# Minibinder mutations at an interface with the U8 snoRNA-decapping enzyme

The target was the U8 snoRNA-decapping enzyme from Bagridae.

Target sequence: MSREEALSRLDHKHACHILLYADSNAKLFGKIPIKHIVLMQMRFDGLLGFPGGLVKPSEESLEAGLSRELQEEMGTSVSVTLNDYVSSHLAQSPPRLILHFYCKKITEAELLEIERAAVSTAVDHGFEVLGLTRVPLYTLRNGGGLPWFLSHSFISNSRAQLLEALRRLELVSPRNLEEAVKKAEEMRHTVKSDPSH

Starting binder sequence: SEERERDLQRAKNLHLYFLSRYGEGLPEGEEDEEAFEEFKKLVFKKPELIVKNQKKILKLFNEKGIKEVVKFLKSK

Predicted complex (target, then binder):
Amino acid sequence: MSREEALSRLDHKHACHILLYADSNAKLFGKIPIKHIVLMQMRFDGLLGFPGGLVKPSEESLEAGLSRELQEEMGTSVSVTLNDYVSSHLAQSPPRLILHFYCKKITEAELLEIERAAVSTAVDHGFEVLGLTRVPLYTLRNGGGLPWFLSHSFISNSRAQLLEALRRLELVSPRNLEEAVKKAEEMRHTVKSDPSH
Amino acid sequence: SEERERDLQRAKNLHLYFLSRYGEGLPEGEEDEEAFEEFKKLVFKKPELIVKNQKKILKLFNEKGIKEVVKFLKSK
């Protein structure tokens, strides 16, 4: 759905979420180039998702609301602008929820600071195990890395959002991405989830 | 059971979290790679133990690294 159509839905709730990413020259175990860092959030219910939250368009812009939610969750001042906007979709569940998705490239230094702040927050909250995690864009032996990551459980449409962002931003080759998706599907065997297909 | 599936997912997430943090100046080497594989095995064998000790494991990882996490879990 268009952004304008989404904002006209006055009887709907709105949620905004963001994929933050950076280029990196780091190597896993000193040998595997990671190339890019992509952040997702580990939720208290064990599901993976993106940082963000509910926004009331009657009270603030979507971007201002998302920026506020990120400050509250991660303790950092990430300024989200309209240029970061990607898409809006009607959630399958719950009803009357519209999901707005954003992508923002930041520096590796900024990303590392966000991670450090989130680790401190996670430790202090007790039941919030982890605030943020990196999406492994690399493939390890025995289906490790991206295939294993994609076999996890994701909230709402966040798996589909991740896959679309990885393709759009060209952070993983199309071949490696398709192989990872196929292998992840083999790992899950019988589990069905809404956006993970 | 539903609780065991939740524990497995949370333990898998903790392994992913530790792996994602490895490149941030934590101790490195072949012994760390083997320790991550050992931790992954513990995720599948004893996810409830990992979840039960989550706060301790997180602190150990941040202060000492994955080898001490595995050592602690095996002592249980």

All structures and outcomes were computed rather than measured, with binding judged from predicted interfaces.

## Polar and aromatic positions on helices 1 and 2

Round 1 introduced Y17R + E33D into the binder and came out behind the starting design in the prediction. Y17, on helix 1, had rested against target M42, while E33, on helix 2, had met target F29 and formed a salt bridge with target K31. The variant could not be placed reliably, so a charge near methionine and a shorter acidic side chain were only possible explanations.

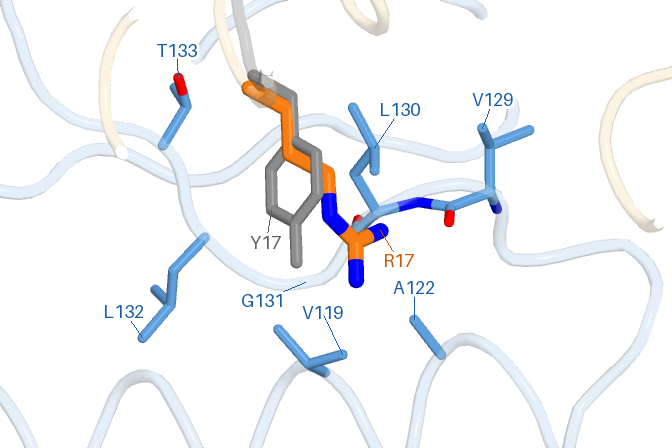
Y17R overlaid on the earlier pose near target V129, L130 and T133, with the old side chain gray, the new one orange and target residues blue. Here and below, any dashes link polar atoms that lie close in one sampled model; the description keeps to bonds found in a majority of the models.

In round 2, Q9A + R10F + K55N also fell behind. Of these binder residues, only Q9 had made steady contact, hydrogen bonding to target G46 and S153. Alanine lacks the amide for such bonds, which may have mattered, but no dependable complex emerged to show it.

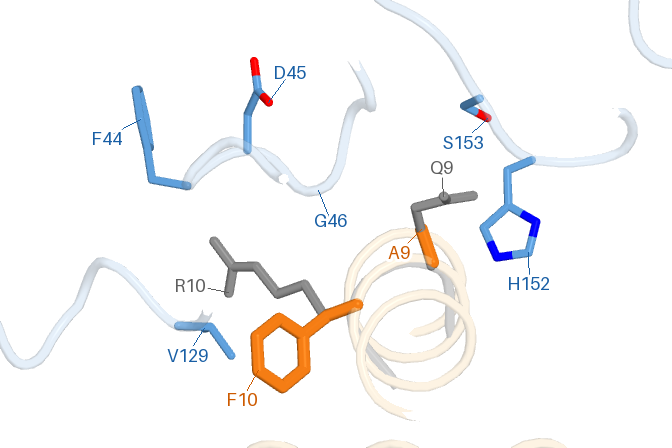
Q9A and R10F overlaid on the earlier pose near target G46, V129 and S153.

Round 3, E24A + L26F, came out far ahead in the prediction and became the best design so far. On helix 1, E24 had touched target L112 and paired with target R134, but lay close to the like charge of target E115. Alanine only grazed E115 and R134, and binder loop position 26 made no steady contact before or after. Elsewhere, binder R10 gained a salt bridge to target E128 and binder K12 gained hydrogen bonds to target S151, while binder L16 left target P136. Relief of charge repulsion was a plausible cause, although neither mutation was tested alone.

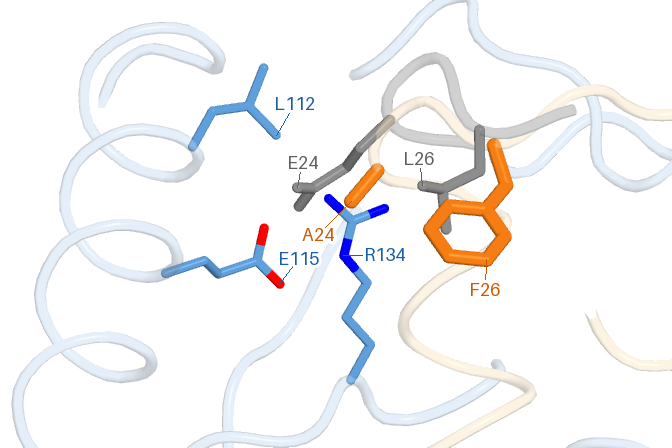
E24A and L26F, shown with target L112, E115 and R134.

H15Y + Y17K, in round 4, finished far behind the best design so far. H15 had both leaned on and hydrogen bonded to target W148, and tyrosine kept only the packing. K17 retained the contact with target V129 and reached target M42 and the backbone of L130 and L132. However, salt bridges from binder R10 to target E128 and binder E30 to target K31 disappeared. These polar losses may have outweighed the gains.

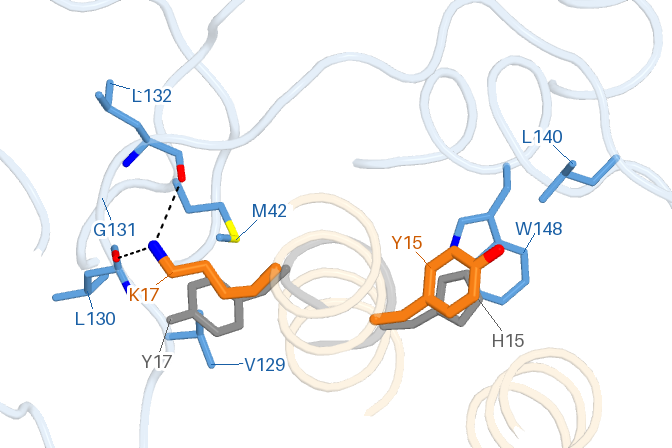
Y17K and H15Y with target M42, V129, L130, L132 and W148.

Round 5 paired Y17F with E33W, and the prediction put it far behind. Y17 had lain against target V129, and E33 against target F29 and K31. Losing a hydroxyl or trading a salt-bridging acid for a bulky ring could have hurt, but the variant's placement was too uncertain to tell.

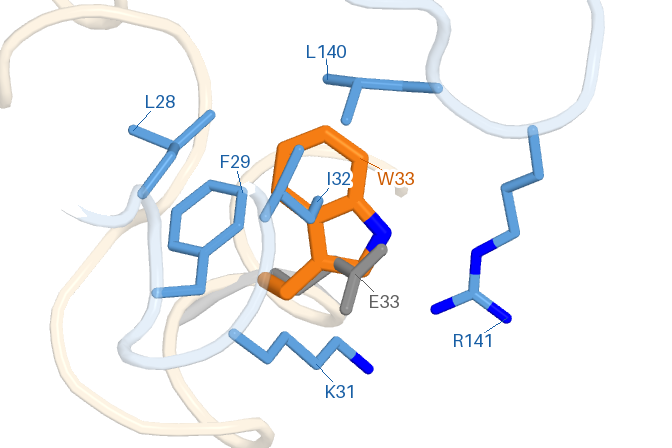
E33W overlaid on the earlier pose near target F29, K31 and R141.

## Helix 1 from position 12 to position 24

With K12L + L19V + A24L, round 6 came out far behind. K12 had stretched along target W148 and H152 and hydrogen bonded to target S151, a double role that leucine's purely nonpolar side chain cannot fill. L19 had contacted target L28, while A24 had hardly reached the target. No reliable arrangement was predicted for the variant.

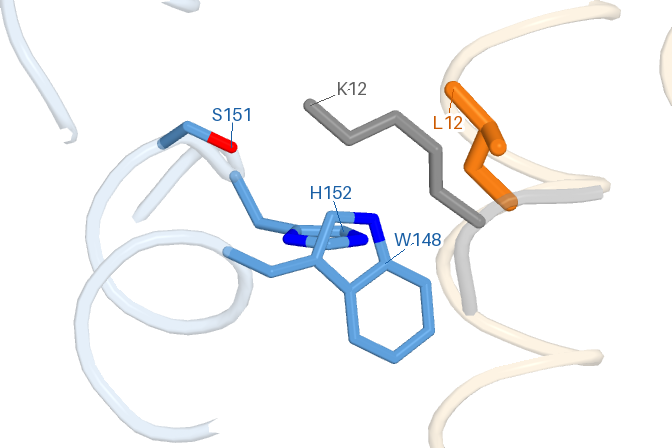
K12L beside target W148, S151 and H152.

Round 7 tested L14F + A24I, which trailed by a wide margin. The binder adopted a different pose, in which position 24 had moved from the fringe of target E115 and R134 onto target F29. Position 14 stayed marginal, brushing target L130 instead of V129. The added hydrophobic bulk may have encouraged a less favorable way of docking.

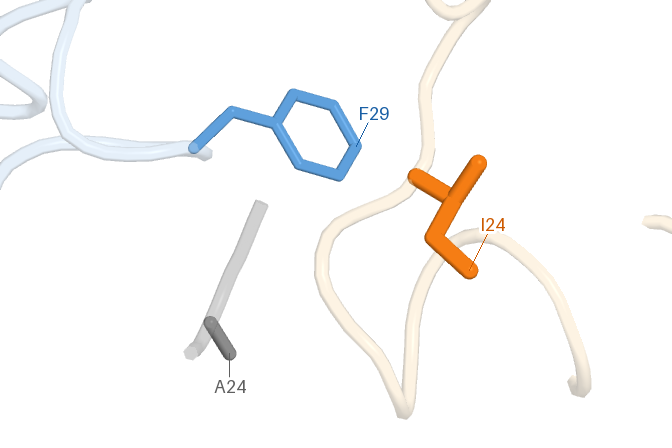
A24I near target F29, with the old binder overlaid on the new pose.

The prediction placed N13I + E33D + L58K, round 8, far behind. N13 had sat against target M42 and hydrogen bonded to the backbone of target G46, a bond that an isoleucine side chain cannot make. Aspartate shortened the binder's reach toward target K31, and L58, on helix 3, had only skimmed target V129. Without a trustworthy pose, the cause remained open.

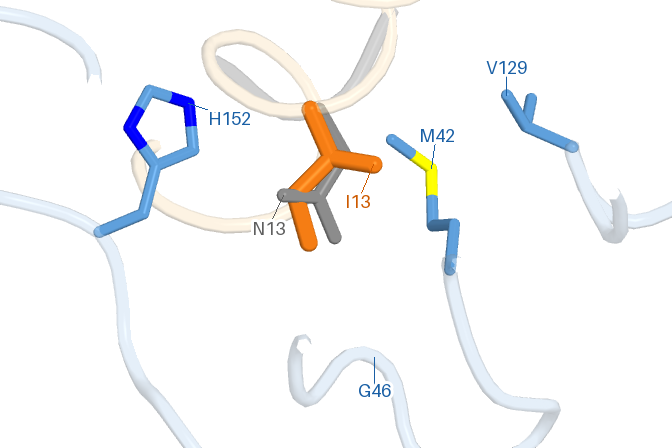
N13I overlaid on the earlier pose near target M42, G46 and H152.

## The binder loop and its flanking helices

In round 9, N13Y + G29R came out behind. Tyrosine kept contact with target M42 and reached target G131, but gave up the bond to target G46. In the loop, G29 had lightly touched target F29, whereas arginine found no steady partner. Binder L16 lost target L48 and T133 while gaining target H152, and binder K12 lost its backbone bond to H152, suggesting that the ring disturbed its neighbors.

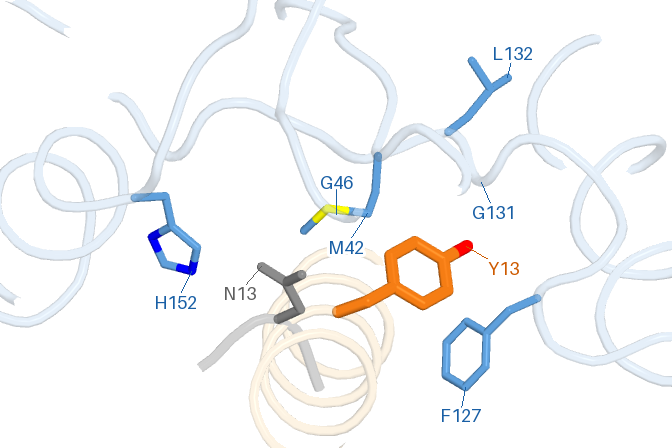
N13Y with target M42, G46 and G131.

Round 10 combined L14A + E28D + K40M and ended far behind. Loop residue E28 had lain against target L28 and F29 and bonded to the latter's backbone, but the shorter aspartate made no lasting contact. On helix 2, K40 had bonded to the backbone of target N142 and leaned on target W148, whereas methionine merely grazed target G144. Binder K12, L16 and Y17 also lost contacts. New ones, from A14 to target F127 and binder E37 to target R141, apparently did not compensate.

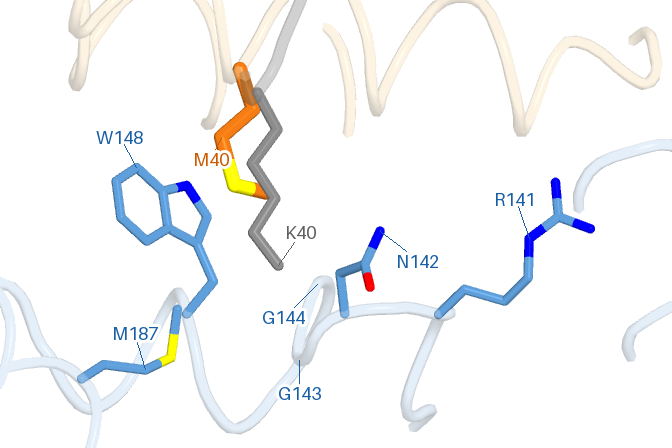
K40M with target N142, G144 and W148.

## The central face of helix 1

R4W + N13Q + L19A left round 11 far behind in the prediction. R4 had no steady target partner. Glutamine kept the amide of N13 on a longer arm, perhaps too long for target G46, and alanine removed most of the side chain that had met target L28. These remained guesses, since the variant had no well-defined binding mode.

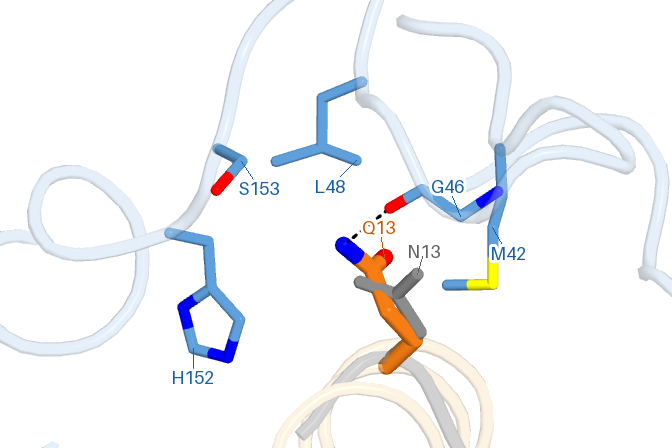
N13Q with target M42, G46 and L48.

Round 12, L16H + G23L, likewise came out far behind. L16 had nestled among target M42, L48, T133 and F149. In a shifted pose, histidine left M42 and L48, reached target P136 and W148, and bonded to the backbone of target R134. L23 kept glycine's backbone bond to R134 and added packing there and on target L28, but binder R10 and K12 lost their links to target E128 and S151, respectively. A polar ring in a greasy site, bulk at position 23, or both may have displaced the helix.

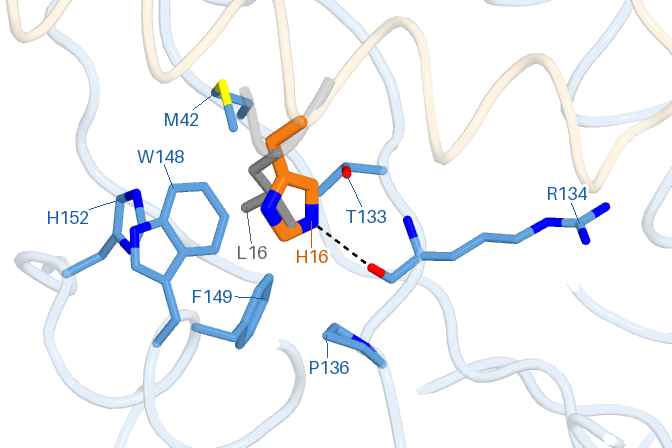
L16H among target M42, T133, R134, P136, W148 and F149.

In round 13, K12L + A24L + Q54V fell a long way behind. The binder docked differently, and position 12 lost its hold on target W148, S151 and H152. L24 now lay against target P136, G145, W148 and F149, while position 54, on helix 3, moved from the edge of target F127–V129 to target F44. The new hydrophobic contacts seemed a poor substitute for the earlier arrangement.

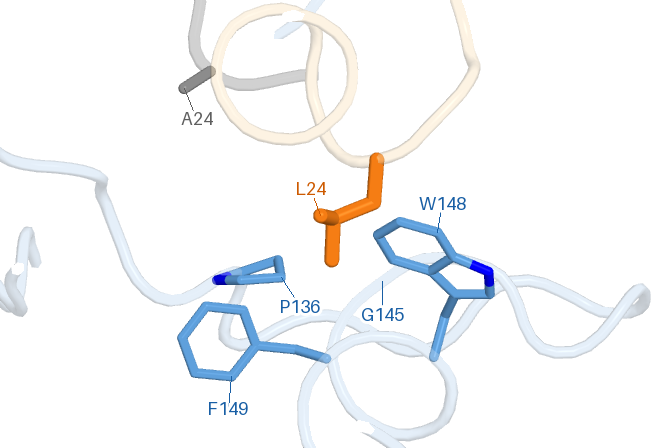
A24L near target P136, G145, W148 and F149, with the old binder overlaid on the new pose.

Round 14 brought Q9Y + L16W, which came out behind. Q9 had only skirted target D45–L47 and S153, and tyrosine bonded to the D45 backbone. Tryptophan retained target M42 and L48, exchanged target T133 and F149 for W148 and H152, and bonded to the backbone of target G46. The pose changed, possibly because the site occupied by leucine could not take so large a ring.

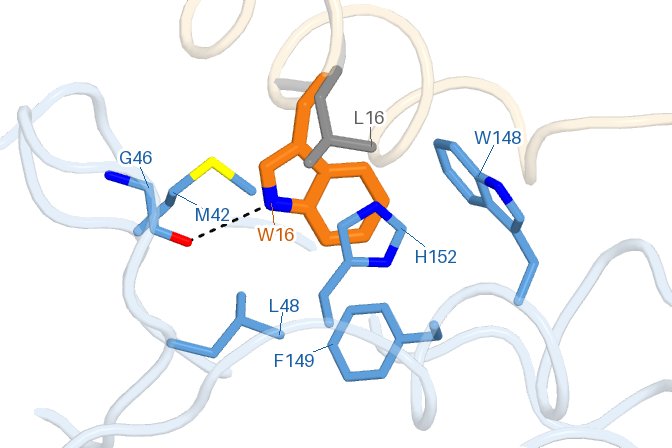
L16W near target M42, G46, L48 and W148, with the old binder overlaid on the new pose.

## The ends of the helix 1 contact strip and neighboring helices

Q9N + E37D + F44E, in round 15, came out ahead in the prediction and was carried forward. Unlike the loosely placed glutamine, N9 hydrogen bonded to the backbone of target G46. On helix 2, D37 preserved the bond to target N142 and rested against target R141, while E44 kept phenylalanine's contact with target W148 but not V191. Binder L19 also gained target P136 and L140, and binder K40 gained target G144. Smaller polar side chains may have let both helices settle, though no mutation could be credited individually.

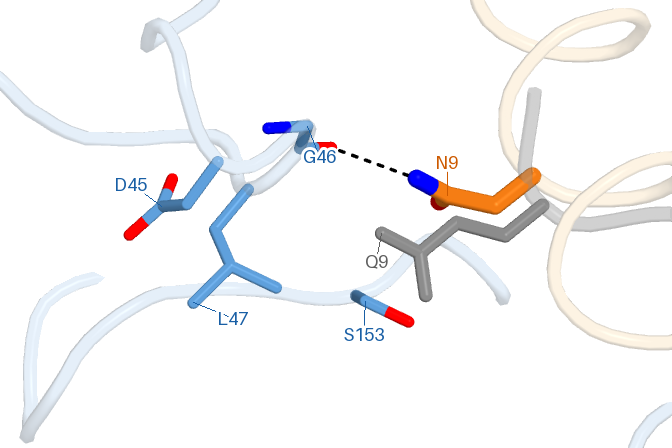
Q9N with target D45, G46, L47 and S153.

Round 16 tried L19M + A24N + L58F and landed far behind the best design so far. L19 had fitted among target L28, P136, Y138 and L140, whereas methionine reached only target L28 and F29. N24 added a hydrogen bond to target R134, and position 58 lost contact with target A122. Branched leucine probably suited the hydrophobic patch better than flexible methionine.

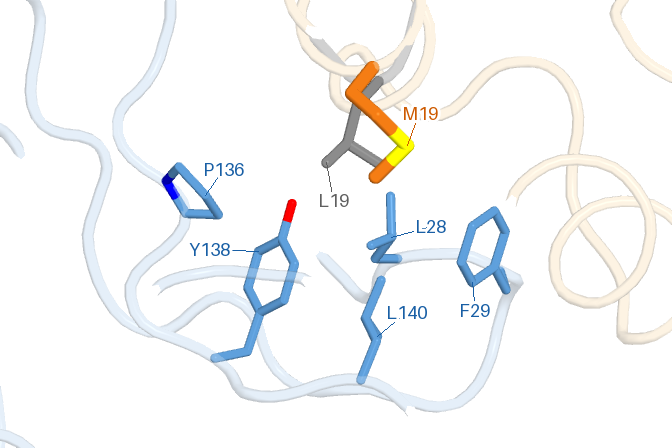
L19M among target L28, F29, P136, Y138 and L140.

With R10N + G23A, round 17 moved ahead in the prediction and became the best design so far. N10 gave up arginine's contact with target F127 and salt bridge to target E128, while A23 kept the backbone bond to target R134. Binder L19 and S20 also lost packing against target L28 and R134, respectively. The contacts did not explain the gain, although alanine's greater helix propensity than glycine may have contributed.

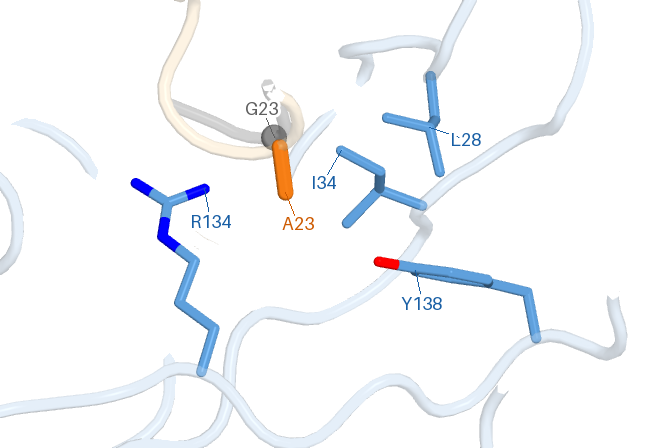
G23A with target L28, I34, R134 and Y138.

In round 18, N9Y + N13F came out far behind. Both asparagines had hydrogen bonded to the backbone of target G46, and neither replacement did. Y9 lay against target S153, and F13 spread across target M42, G46, L47, L48 and H152. Binder L16 lost M42 as binder Y17 gained it. Broader packing apparently could not replace the hydrogen bonds.

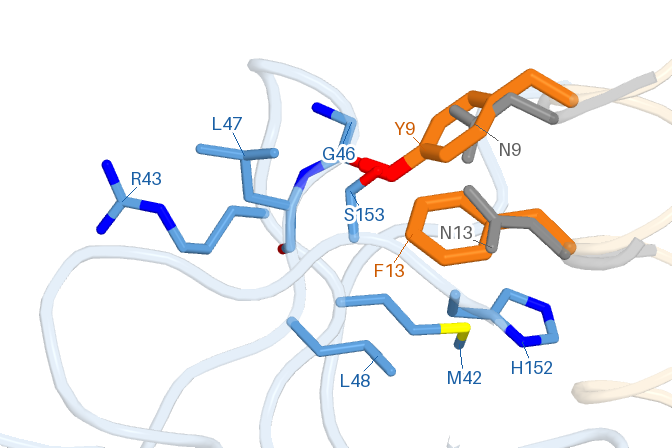
N13F and N9Y with target M42, G46, L48, H152 and S153.

## The interface this target favored

The overall best design came from round 17 and stood far ahead of the start in the prediction. It carried Q9N + R10N + G23A + E24A + L26F + E37D + F44E, and its interface was modelled with confidence.

Final binder sequence: SEERERDLNNAKNLHLYFLSRYAAGFPEGEEDEEAFDEFKKLVEKKPELIVKNQKKILKLFNEKGIKEVVKFLKSK

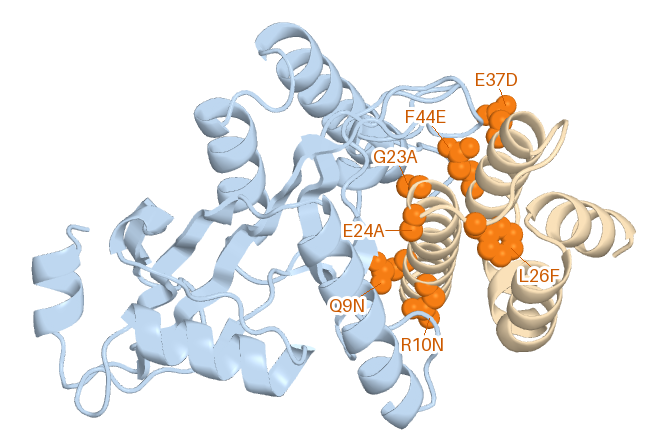
The whole final complex, with the target pale blue, the binder pale orange and side chains that differ from the start as orange spheres.

Because every round combined mutations, preferences at single positions remained inferences. Along binder helix 1, the predictions favored short amides, N9 and N13, facing the backbone of target G46. They favored K12 and H15, which combined packing with hydrogen bonding around target W148, S151 and H152. Leucine suited both position 16, against target M42, L48 and F149, and position 19, against target P136 and L140. Tyrosine was retained at 17 beside target V129, and alanine was favored at 23 and 24 near target R134.

In the binder's loop and helix 2, the predictions favored long polar side chains: E28 at the backbone of target F29 and G30, E33 pairing with target K31 and R141, and K40 reaching target N142. Binder Y22 and F36 helped cover target F29, D37 bonded to target N142, and V43 and E44 bordered target W148.

The predictions went against variants that replaced K12 or N13, altered either central leucine, shortened E28 or E33, or put large hydrophobic residues at 23 or 24. An acid beside target E115 also appeared unfavorable. Added contacts generally did not improve predicted binding when they came at the cost of the pose or of hydrogen bonds to the target's backbone.